# Changing a helical minibinder against a rubrerythrin diiron-binding domain

A helical protein surface that mixes greasy and polar side chains poses a chemical problem. Covering the greasy ones is favorable, but every polar group stripped of water needs a new partner. Our target, a rubrerythrin diiron-binding domain-containing protein from Candidatus Marinimicrobia, presents this problem to a 69-residue minibinder. Nothing here is measured: structures and outcomes alike are computed predictions.

Target sequence: MNHKDSYSTPELLRIMGGLELRMNQFYTQVAKKFTEPEGIRIFWDSLAQQESVHSTIIYTLSNMYRNNPGMFNEIVEVDYSTMSKIEDFIKTSEEKINNEDFDLNAALQEAFDLETLEVNDIYDRIIESPREPFLAVIDHLIESEDAHLNSLVEAILEYASSDKLIEKAKNLRATFSVHEQV

Starting binder: MDRDDDDDDDYREELRRIAEKLKRAVKRMRSFHDDHRDYFDDSDSFLRAVLNDLDLLEKLMRLLKDFLD

This is the structural model for those sequences.
Amino acid sequence: MNHKDSYSTPELLRIMGGLELRMNQFYTQVAKKFTEPEGIRIFWDSLAQQESVHSTIIYTLSNMYRNNPGMFNEIVEVDYSTMSKIEDFIKTSEEKINNEDFDLNAALQEAFDLETLEVNDIYDRIIESPREPFLAVIDHLIESEDAHLNSLVEAILEYASSDKLIEKAKNLRATFSVHEQV
Amino acid sequence: MDRDDDDDDDYREELRRIAEKLKRAVKRMRSFHDDHRDYFDDSDSFLRAVLNDLDLLEKLMRLLKDFLD
Repeated sequence: MNHKDSYSTPELLRIMGGLELRMNQFYTQVAKKFTEPEGIRIFWDSLAQQESVHSTIIYTLSNMYRNNPGMFNEIVEVDYSTMSKIEDFIKTSEEKINNEDFDLNAALQEAFDLETLEVNDIYDRIIESPREPFLAVIDHLIESEDAHLNSLVEAILEYASSDKLIEKAKNLRATFSVHEQV
Repeated sequence: MDRDDDDDDDYREELRRIAEKLKRAVKRMRSFHDDHRDYFDDSDSFLRAVLNDLDLLEKLMRLLKDFLD
């Protein structure tokens, strides 16, 4: 019996880029399904476009690593079960969108669960390895994902109907207490 | 810096294609934001996320330029 508990950095970046692309596809479908009020459709479309940009950036980093193998650690400690759970969750989310009872609150709940998956933990493990030019790019990806979560929290507070989901979003926003605005 | 001469020209062409994809993605995002300005306010976390992504793309384009030149 074998289990995989590490990835090469370019392999991991390629997998992460694919996950961001699938999130783009999910948010695009949600935007087509939930068109009212127009503000929530625009929220979904904006989120979809940002995930597409993130996927392209990650694929770019993976290709640049090939020419600069000393810029990152060769191996990153992430087990297969963690990656498999994320992939299985996204697959389930794609199936749920076709369910008759998948309403706006369910879409917001699913987005909250997608955006709070352990993806940033994976980026944190990649960040432990890289040299300066790529470290700065990965740091900005993490910051962008944090801004993503903040945007989603605001959408939940405005549009969600589940008290449980609203409380979870408020609790997550409280963890941004070091967040500073200028 | 090149270490291998055999397939590096194909790699450079692939990076050029990716750079064009990035430019199109940035243009698309700007157009979307401009088309829907009434739904974005100046302190909105979406505006902050868009500005952060543009900053990130600028850094990445600089790195790509170094590899392509």

The starting binder, which has no reliable placement on the target, is our first running best. Every change is to the binder.

## Y11D, L22F and D53K

Tyr11 and Leu22, in the binder's first helix, and Asp53, in its second, have no dependable contacts yet. The mutant carrying Y11D, L22F and D53K is predicted to underperform the running best in binding the target. It also lacks a settled position, so contacts cannot explain the result.

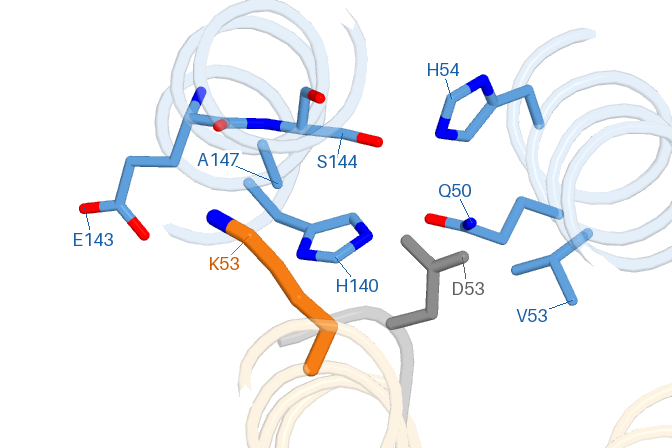
D53K near target Gln50, Val53, His54 and Ser144, with the old side chain gray, the new one orange and target residues blue. In every panel, a dashed line is a polar contact in that particular model; the text follows the consensus of the predictions, so the two can differ.

## I18K

Ile18, in the first helix, has no established partner. For the I18K mutant, we'd expect weaker binding than the running best's. No trustworthy arrangement emerges, though losing a hydrophobic side chain may remove useful packing surface.

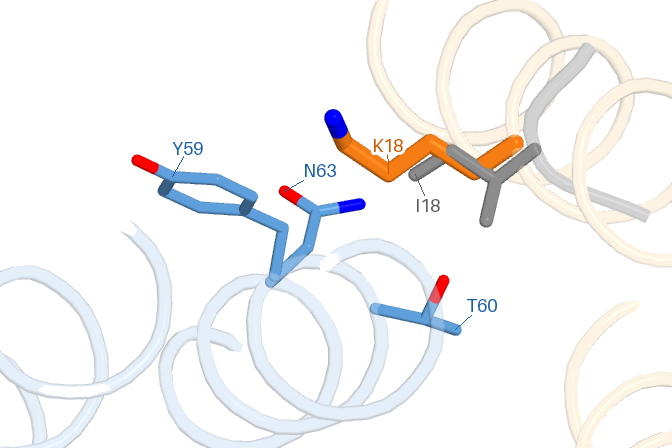
I18K with target Tyr59, Thr60 and Asn63.

## F32L, R48M and V50L

Phe32 lies in the first helix, Arg48 and Val50 in the second, all without assignable contacts. With F32L, R48M and V50L, predicted affinity falls. The binder's placement stays uncertain, and no single change can be blamed.

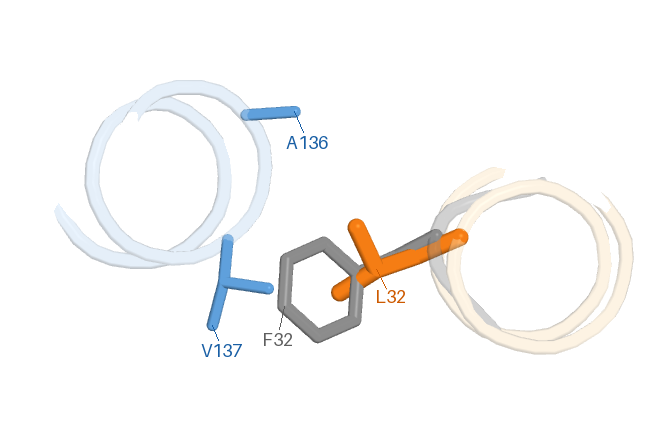
F32L with target Ala136 and Val137, the old binder superimposed on the new pose.

## F32Y, F40M and L56V

We cannot yet say what first-helix Phe32 and Phe40 or second-helix Leu56 touch. Together, F32Y, F40M and L56V decrease the binder's computed affinity. Again there is no dependable interface to interpret, so the starting sequence remains the running best.

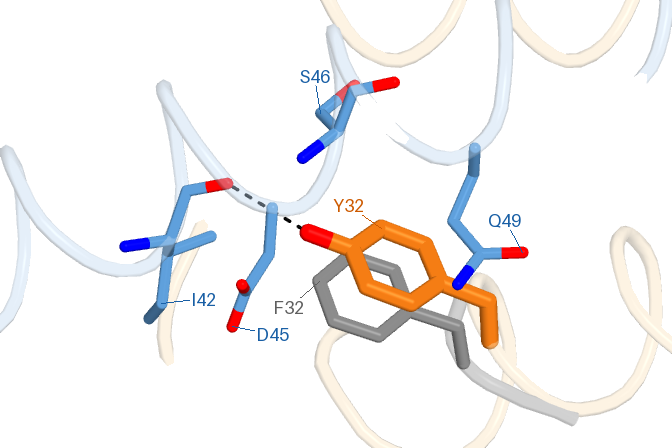
F32Y with target Ile42, Asp45, Ser46 and Gln49.

## F40Y and L64I

Neither Phe40 nor second-helix Leu64 has a defined partner. The mutant carrying F40Y and L64I is predicted to roughly match the running best. Contacts do appear: Tyr40 grazes target Ile42 and Ser46, while Ile64 rests against target Thr60 and Met64. They bring no clear advantage, and neither change is kept.

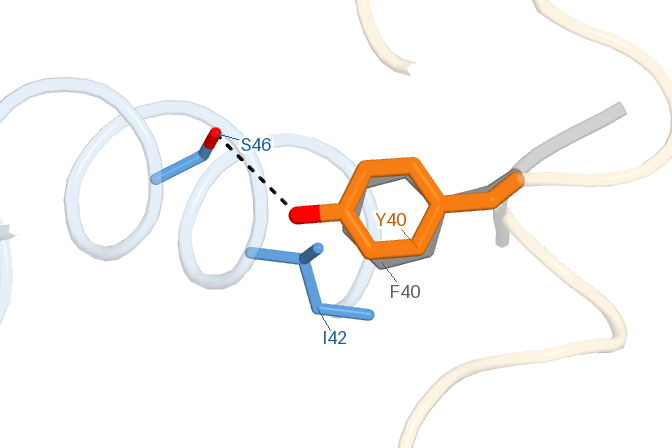
F40Y with target Ile42 and Ser46.

## K21Q and F46Y

Lys21, in the first helix, and Phe46, in the second, likewise lack reliable contacts. For the mutant with K21Q and F46Y, we'd expect stronger binding, and it becomes the running best.

Tyr46 packs against target Phe43 and Ser151, whereas Gln21 makes no lasting contact. A ring with a polar tip plausibly suits this mixed patch, but the two changes arrive together and share the credit.

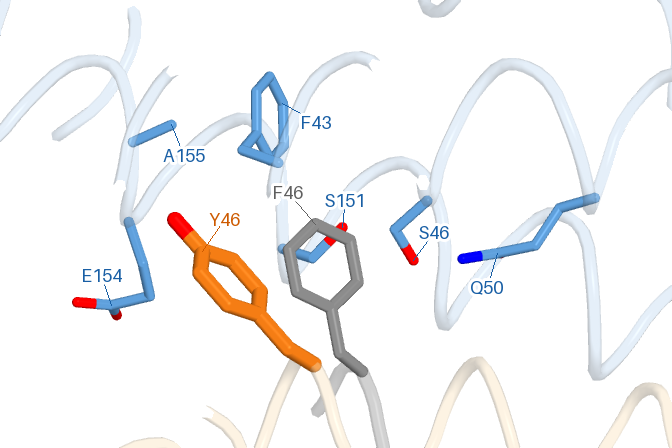
F46Y with target Phe43, Ser46, Gln50, Ser151, Glu154 and Ala155.

## Y11R and D53H

Binder Tyr11 now leans on target Asn67. Binder Asp53 lies against target Gln50 and Val53 and hydrogen-bonds to His54 and Ser144. With Y11R and D53H, predicted affinity falls.

The binder loses its defined placement. Histidine may fit poorly where the smaller aspartate sits, or arginine may be a poor substitute for the ring; this mutant cannot separate the two.

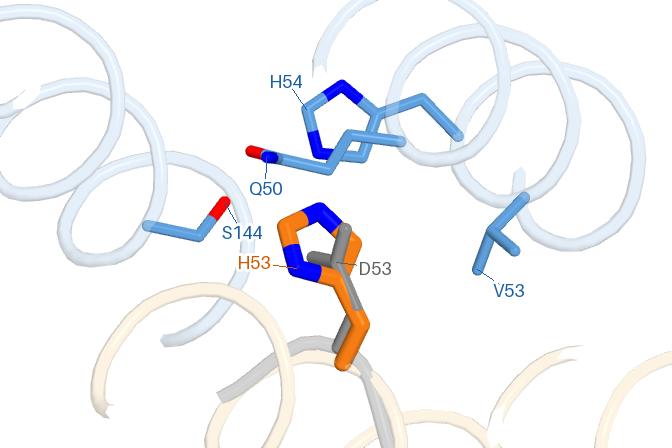
D53H with target Gln50, Val53, His54 and Ser144.

## Y39F

Tyr39, in the binder's first helix, packs against target Gly39 and Ile42. The Y39F change greatly increases computed affinity, giving a new running best.

Phe39 keeps both partners and adds target Phe43. Elsewhere, binder Tyr46 reaches target Glu154 and the backbone of binder Asn52 hydrogen-bonds to target His140, while binder Leu22 leaves target Thr56. Only a hydroxyl is removed. It is probably costly to bury in this nonpolar patch, where a plain ring can settle comfortably.

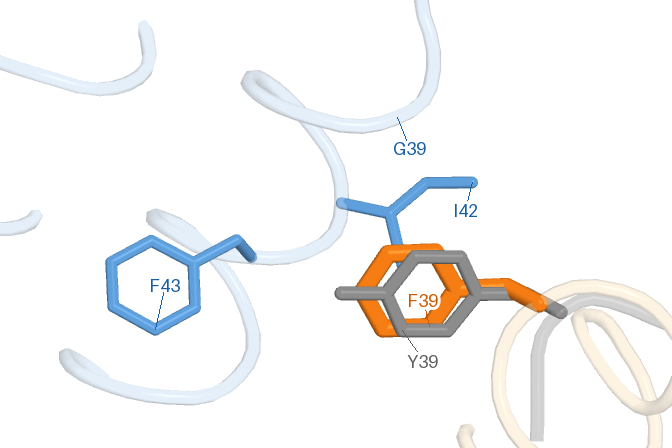
Y39F with target Gly39, Ile42 and Phe43.

## F40Y, L56Y and L60K

Binder Phe40 only brushes target Ser46. In the second helix, Leu56 packs against target Ile57, Val137, His140 and Leu141, and Leu60 against target Ile57, Thr60 and Val137. The mutant carrying F40Y, L56Y and L60K is predicted to underperform the running best by a wide margin.

No reliable placement survives. Since F40Y appeared earlier in a neutral pair, suspicion falls on pushing a bulky ring and a charge into a largely hydrophobic patch, though neither is tested alone.

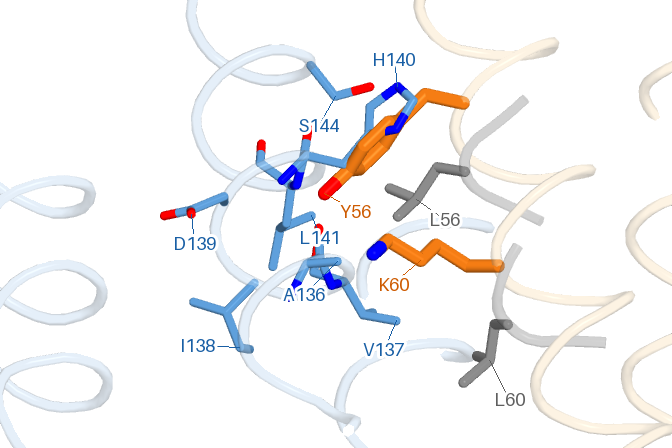
L56Y and L60K with target Ala136, Val137, His140 and Leu141, the mutant superimposed on the earlier design's pose.

## N52T

Second-helix Asn52 hydrogen-bonds through its backbone to target His140. For the N52T mutant, we'd expect binding on par with the running best's. Thr52 instead rests on target Ser144, and binder Tyr46 gains a hydrogen bond to target Glu158. These exchanges seem to balance, and Asn52 stays.

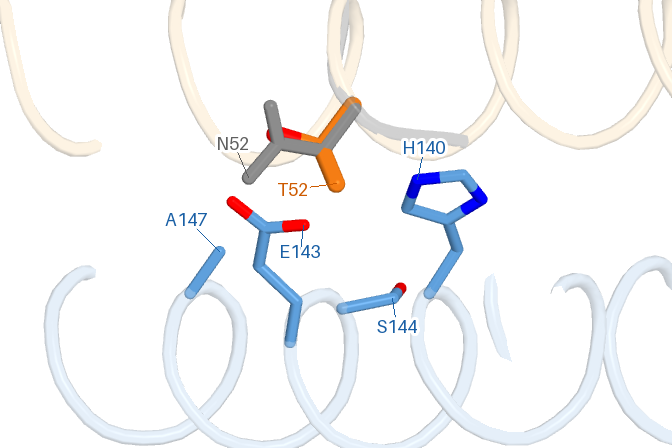
N52T with target His140, Glu143, Ser144 and Ala147.

## L63V

Leu63, late in the second helix, touches target Met64, Pro133 and Phe134. With L63V, predicted affinity holds about steady. Val63 keeps Pro133 and Phe134 but loses Met64, while binder Phe67 picks up target Met71. A smaller hydrophobic group apparently suffices, but the change is not carried forward.

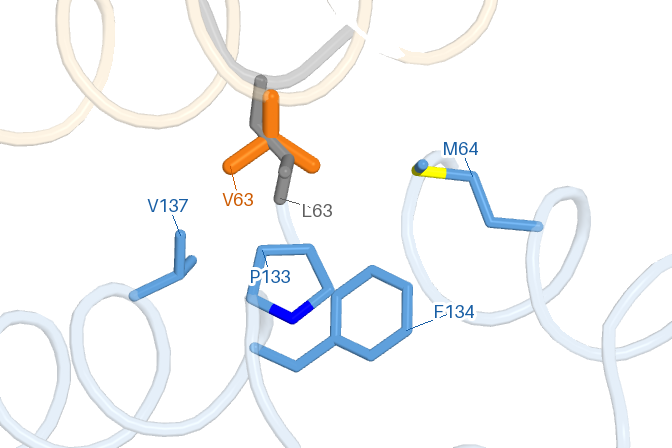
L63V with target Met64, Pro133, Phe134 and Val137.

## F40T

Binder Phe40 makes only glancing contact with target Ser46. The F40T change sharply decreases computed affinity, and the binder no longer docks reliably.

So slight a contact does not explain the loss. Perhaps a large ring here supports the binder's own fold, which would fit tyrosine's earlier tolerance. A residue can matter while scarcely meeting the target.

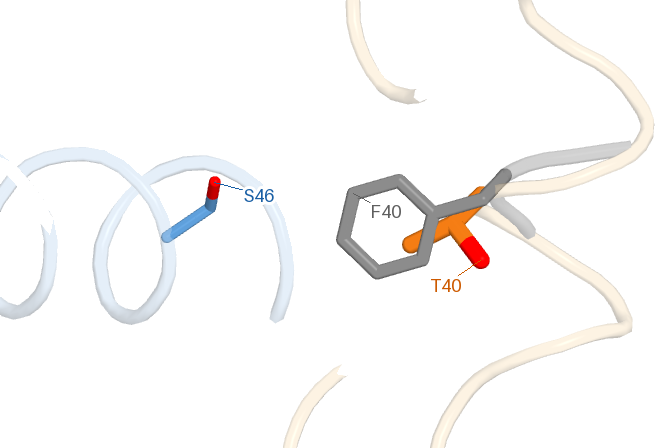
F40T with target Ser46.

## Y46W and A49S

Binder Tyr46 packs against target Phe43, Ser151, Glu154 and Ala155, and hydrogen-bonds to the Ala155 backbone. Nearby, binder Ala49 sits on target Ala147. The mutant carrying Y46W and A49S is predicted to bind far more weakly than the running best.

Trp46 retains only Phe43 and Ser151, and Ser49 trades Ala147 for a hydrogen bond to target Gln50. Binder Leu22 regains target Thr56, but binder Asp53 loses target Val53, and Phe39 exchanges target Phe43 for Glu38. Added bulk or polarity may unseat this end of the interface.

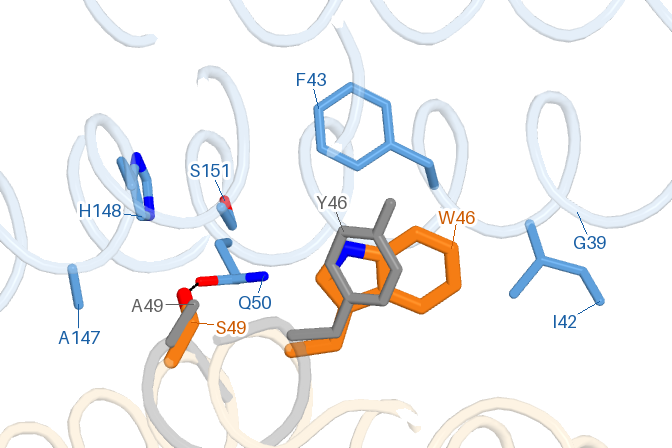
Y46W and A49S with target Phe43, Gln50, Ala147 and Ser151.

## L60A

Binder Leu60 lies against target Ile57, Thr60 and Val137. For the L60A mutant, we'd expect stronger binding, and it becomes the running best.

Ala60 only skims Ile57 and Val137. Binder Phe67 gains target Phe134, and Tyr46 hydrogen-bonds to target Glu158, while binder Met29 and Leu57 lose target Val53 and Ile57, respectively. Local contacts alone do not explain the gain. Leucine may crowd this spot, and the long, charged lysine tried earlier would offer no relief.

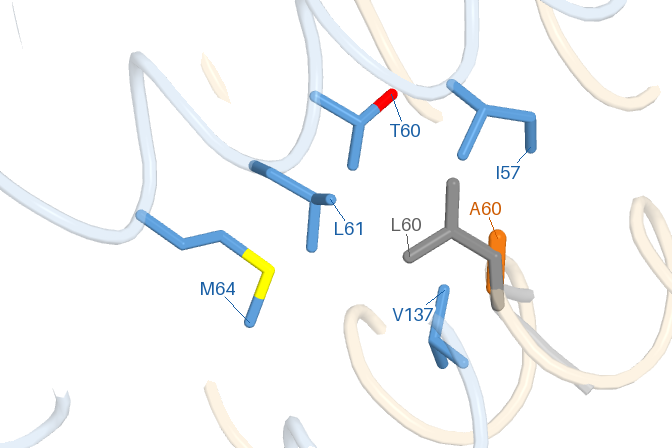
L60A with target Ile57, Thr60, Leu61, Met64 and Val137.

## A25Q, Y46A and D53V

First-helix Ala25 has no consistent partner. Binder Tyr46 spans target Phe43, Ser151, Glu154 and Ala155, hydrogen-bonding to Glu158 and the Ala155 backbone. Binder Asp53 still meets target Gln50, Val53, His54 and Ser144. With A25Q, Y46A and D53V, predicted affinity rises, and all three are kept.

Gln25 hydrogen-bonds to target Thr56 and to both the side chain and backbone of Ser52, and packs against target Val53. Ala46 just grazes Ser151. Binder Val53 keeps the packing on target Gln50 and Val53 without the aspartate's hydrogen bonds.

Along the first helix, Gln21 gains a hydrogen bond to target Thr56, and Glu14 packs on target Tyr59. Tyr11 swaps hydrogen bonds with the backbone of target Asn63 and Met64 for one to Asn68, while Leu15 leaves Asn63. The new polar network may outweigh the lost tyrosine contacts, and valine may be cheaper to bury than aspartate, but no change is isolated.

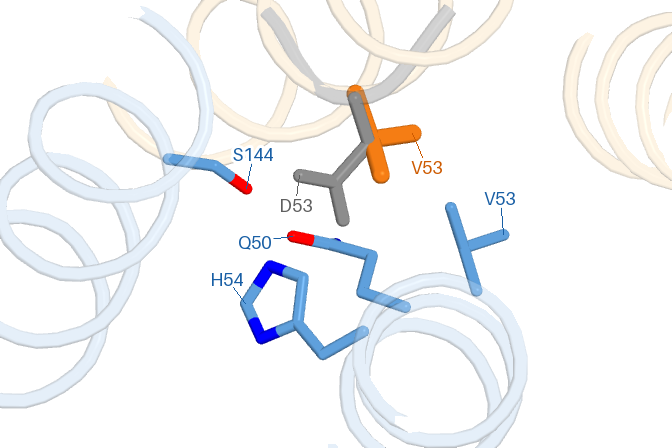
D53V with target Gln50, Val53, His54 and Ser144.

## The final design

This last mutant is the best overall, with a confidently modelled interface and far stronger predicted binding than the start. It carries K21Q, A25Q, Y39F, F46A, D53V and L60A.

Final binder: MDRDDDDDDDYREELRRIAEQLKRQVKRMRSFHDDHRDFFDDSDSALRAVLNVLDLLEKAMRLLKDFLD

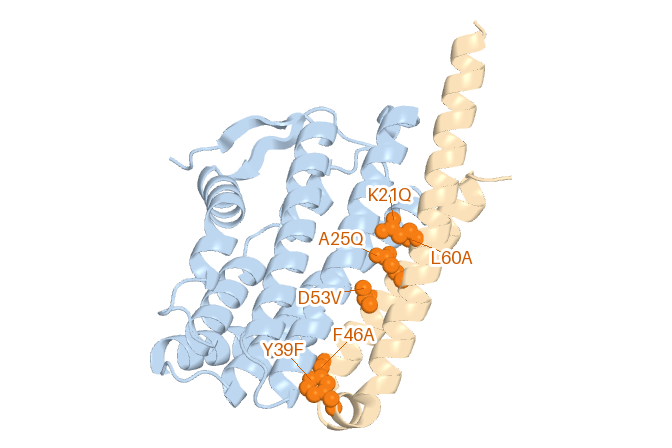
The final complex, with the target pale blue, the binder pale orange and side chains that differ from the start as orange spheres.

## What this target wants

The predictions favor hydrophobic side chains sized to their surroundings. The clearest cases are binder Phe39, without a hydroxyl, against target Gly39, Ile42 and Phe43, and a small alanine at binder position 60. Binder Leu56 covers target Ile57, Val137, His140 and Leu141, and leucine or valine at 63 serves target Pro133 and Phe134. In the first helix, Ile18 packs on target Tyr59, Thr60 and Asn63, and Phe32 on target Ile42, Asp45, Ser46 and Gln49.

The predictions also favor a design whose polar groups have partners: binder Gln21 and Gln25 at target Thr56, Gln25 also at Ser52, and binder Tyr11 and Glu14 at target Asn68 and Tyr59. Compact side chains are accommodated at binder positions 46, 49 and 53, and an aromatic ring seems worth keeping at 40.

Single changes argue against lysine at 18 and threonine at 40. Grouped changes warn, less certainly, against lysine at 60, lysine or histidine at 53, tyrosine at 56, and tryptophan at 46 with serine at 49.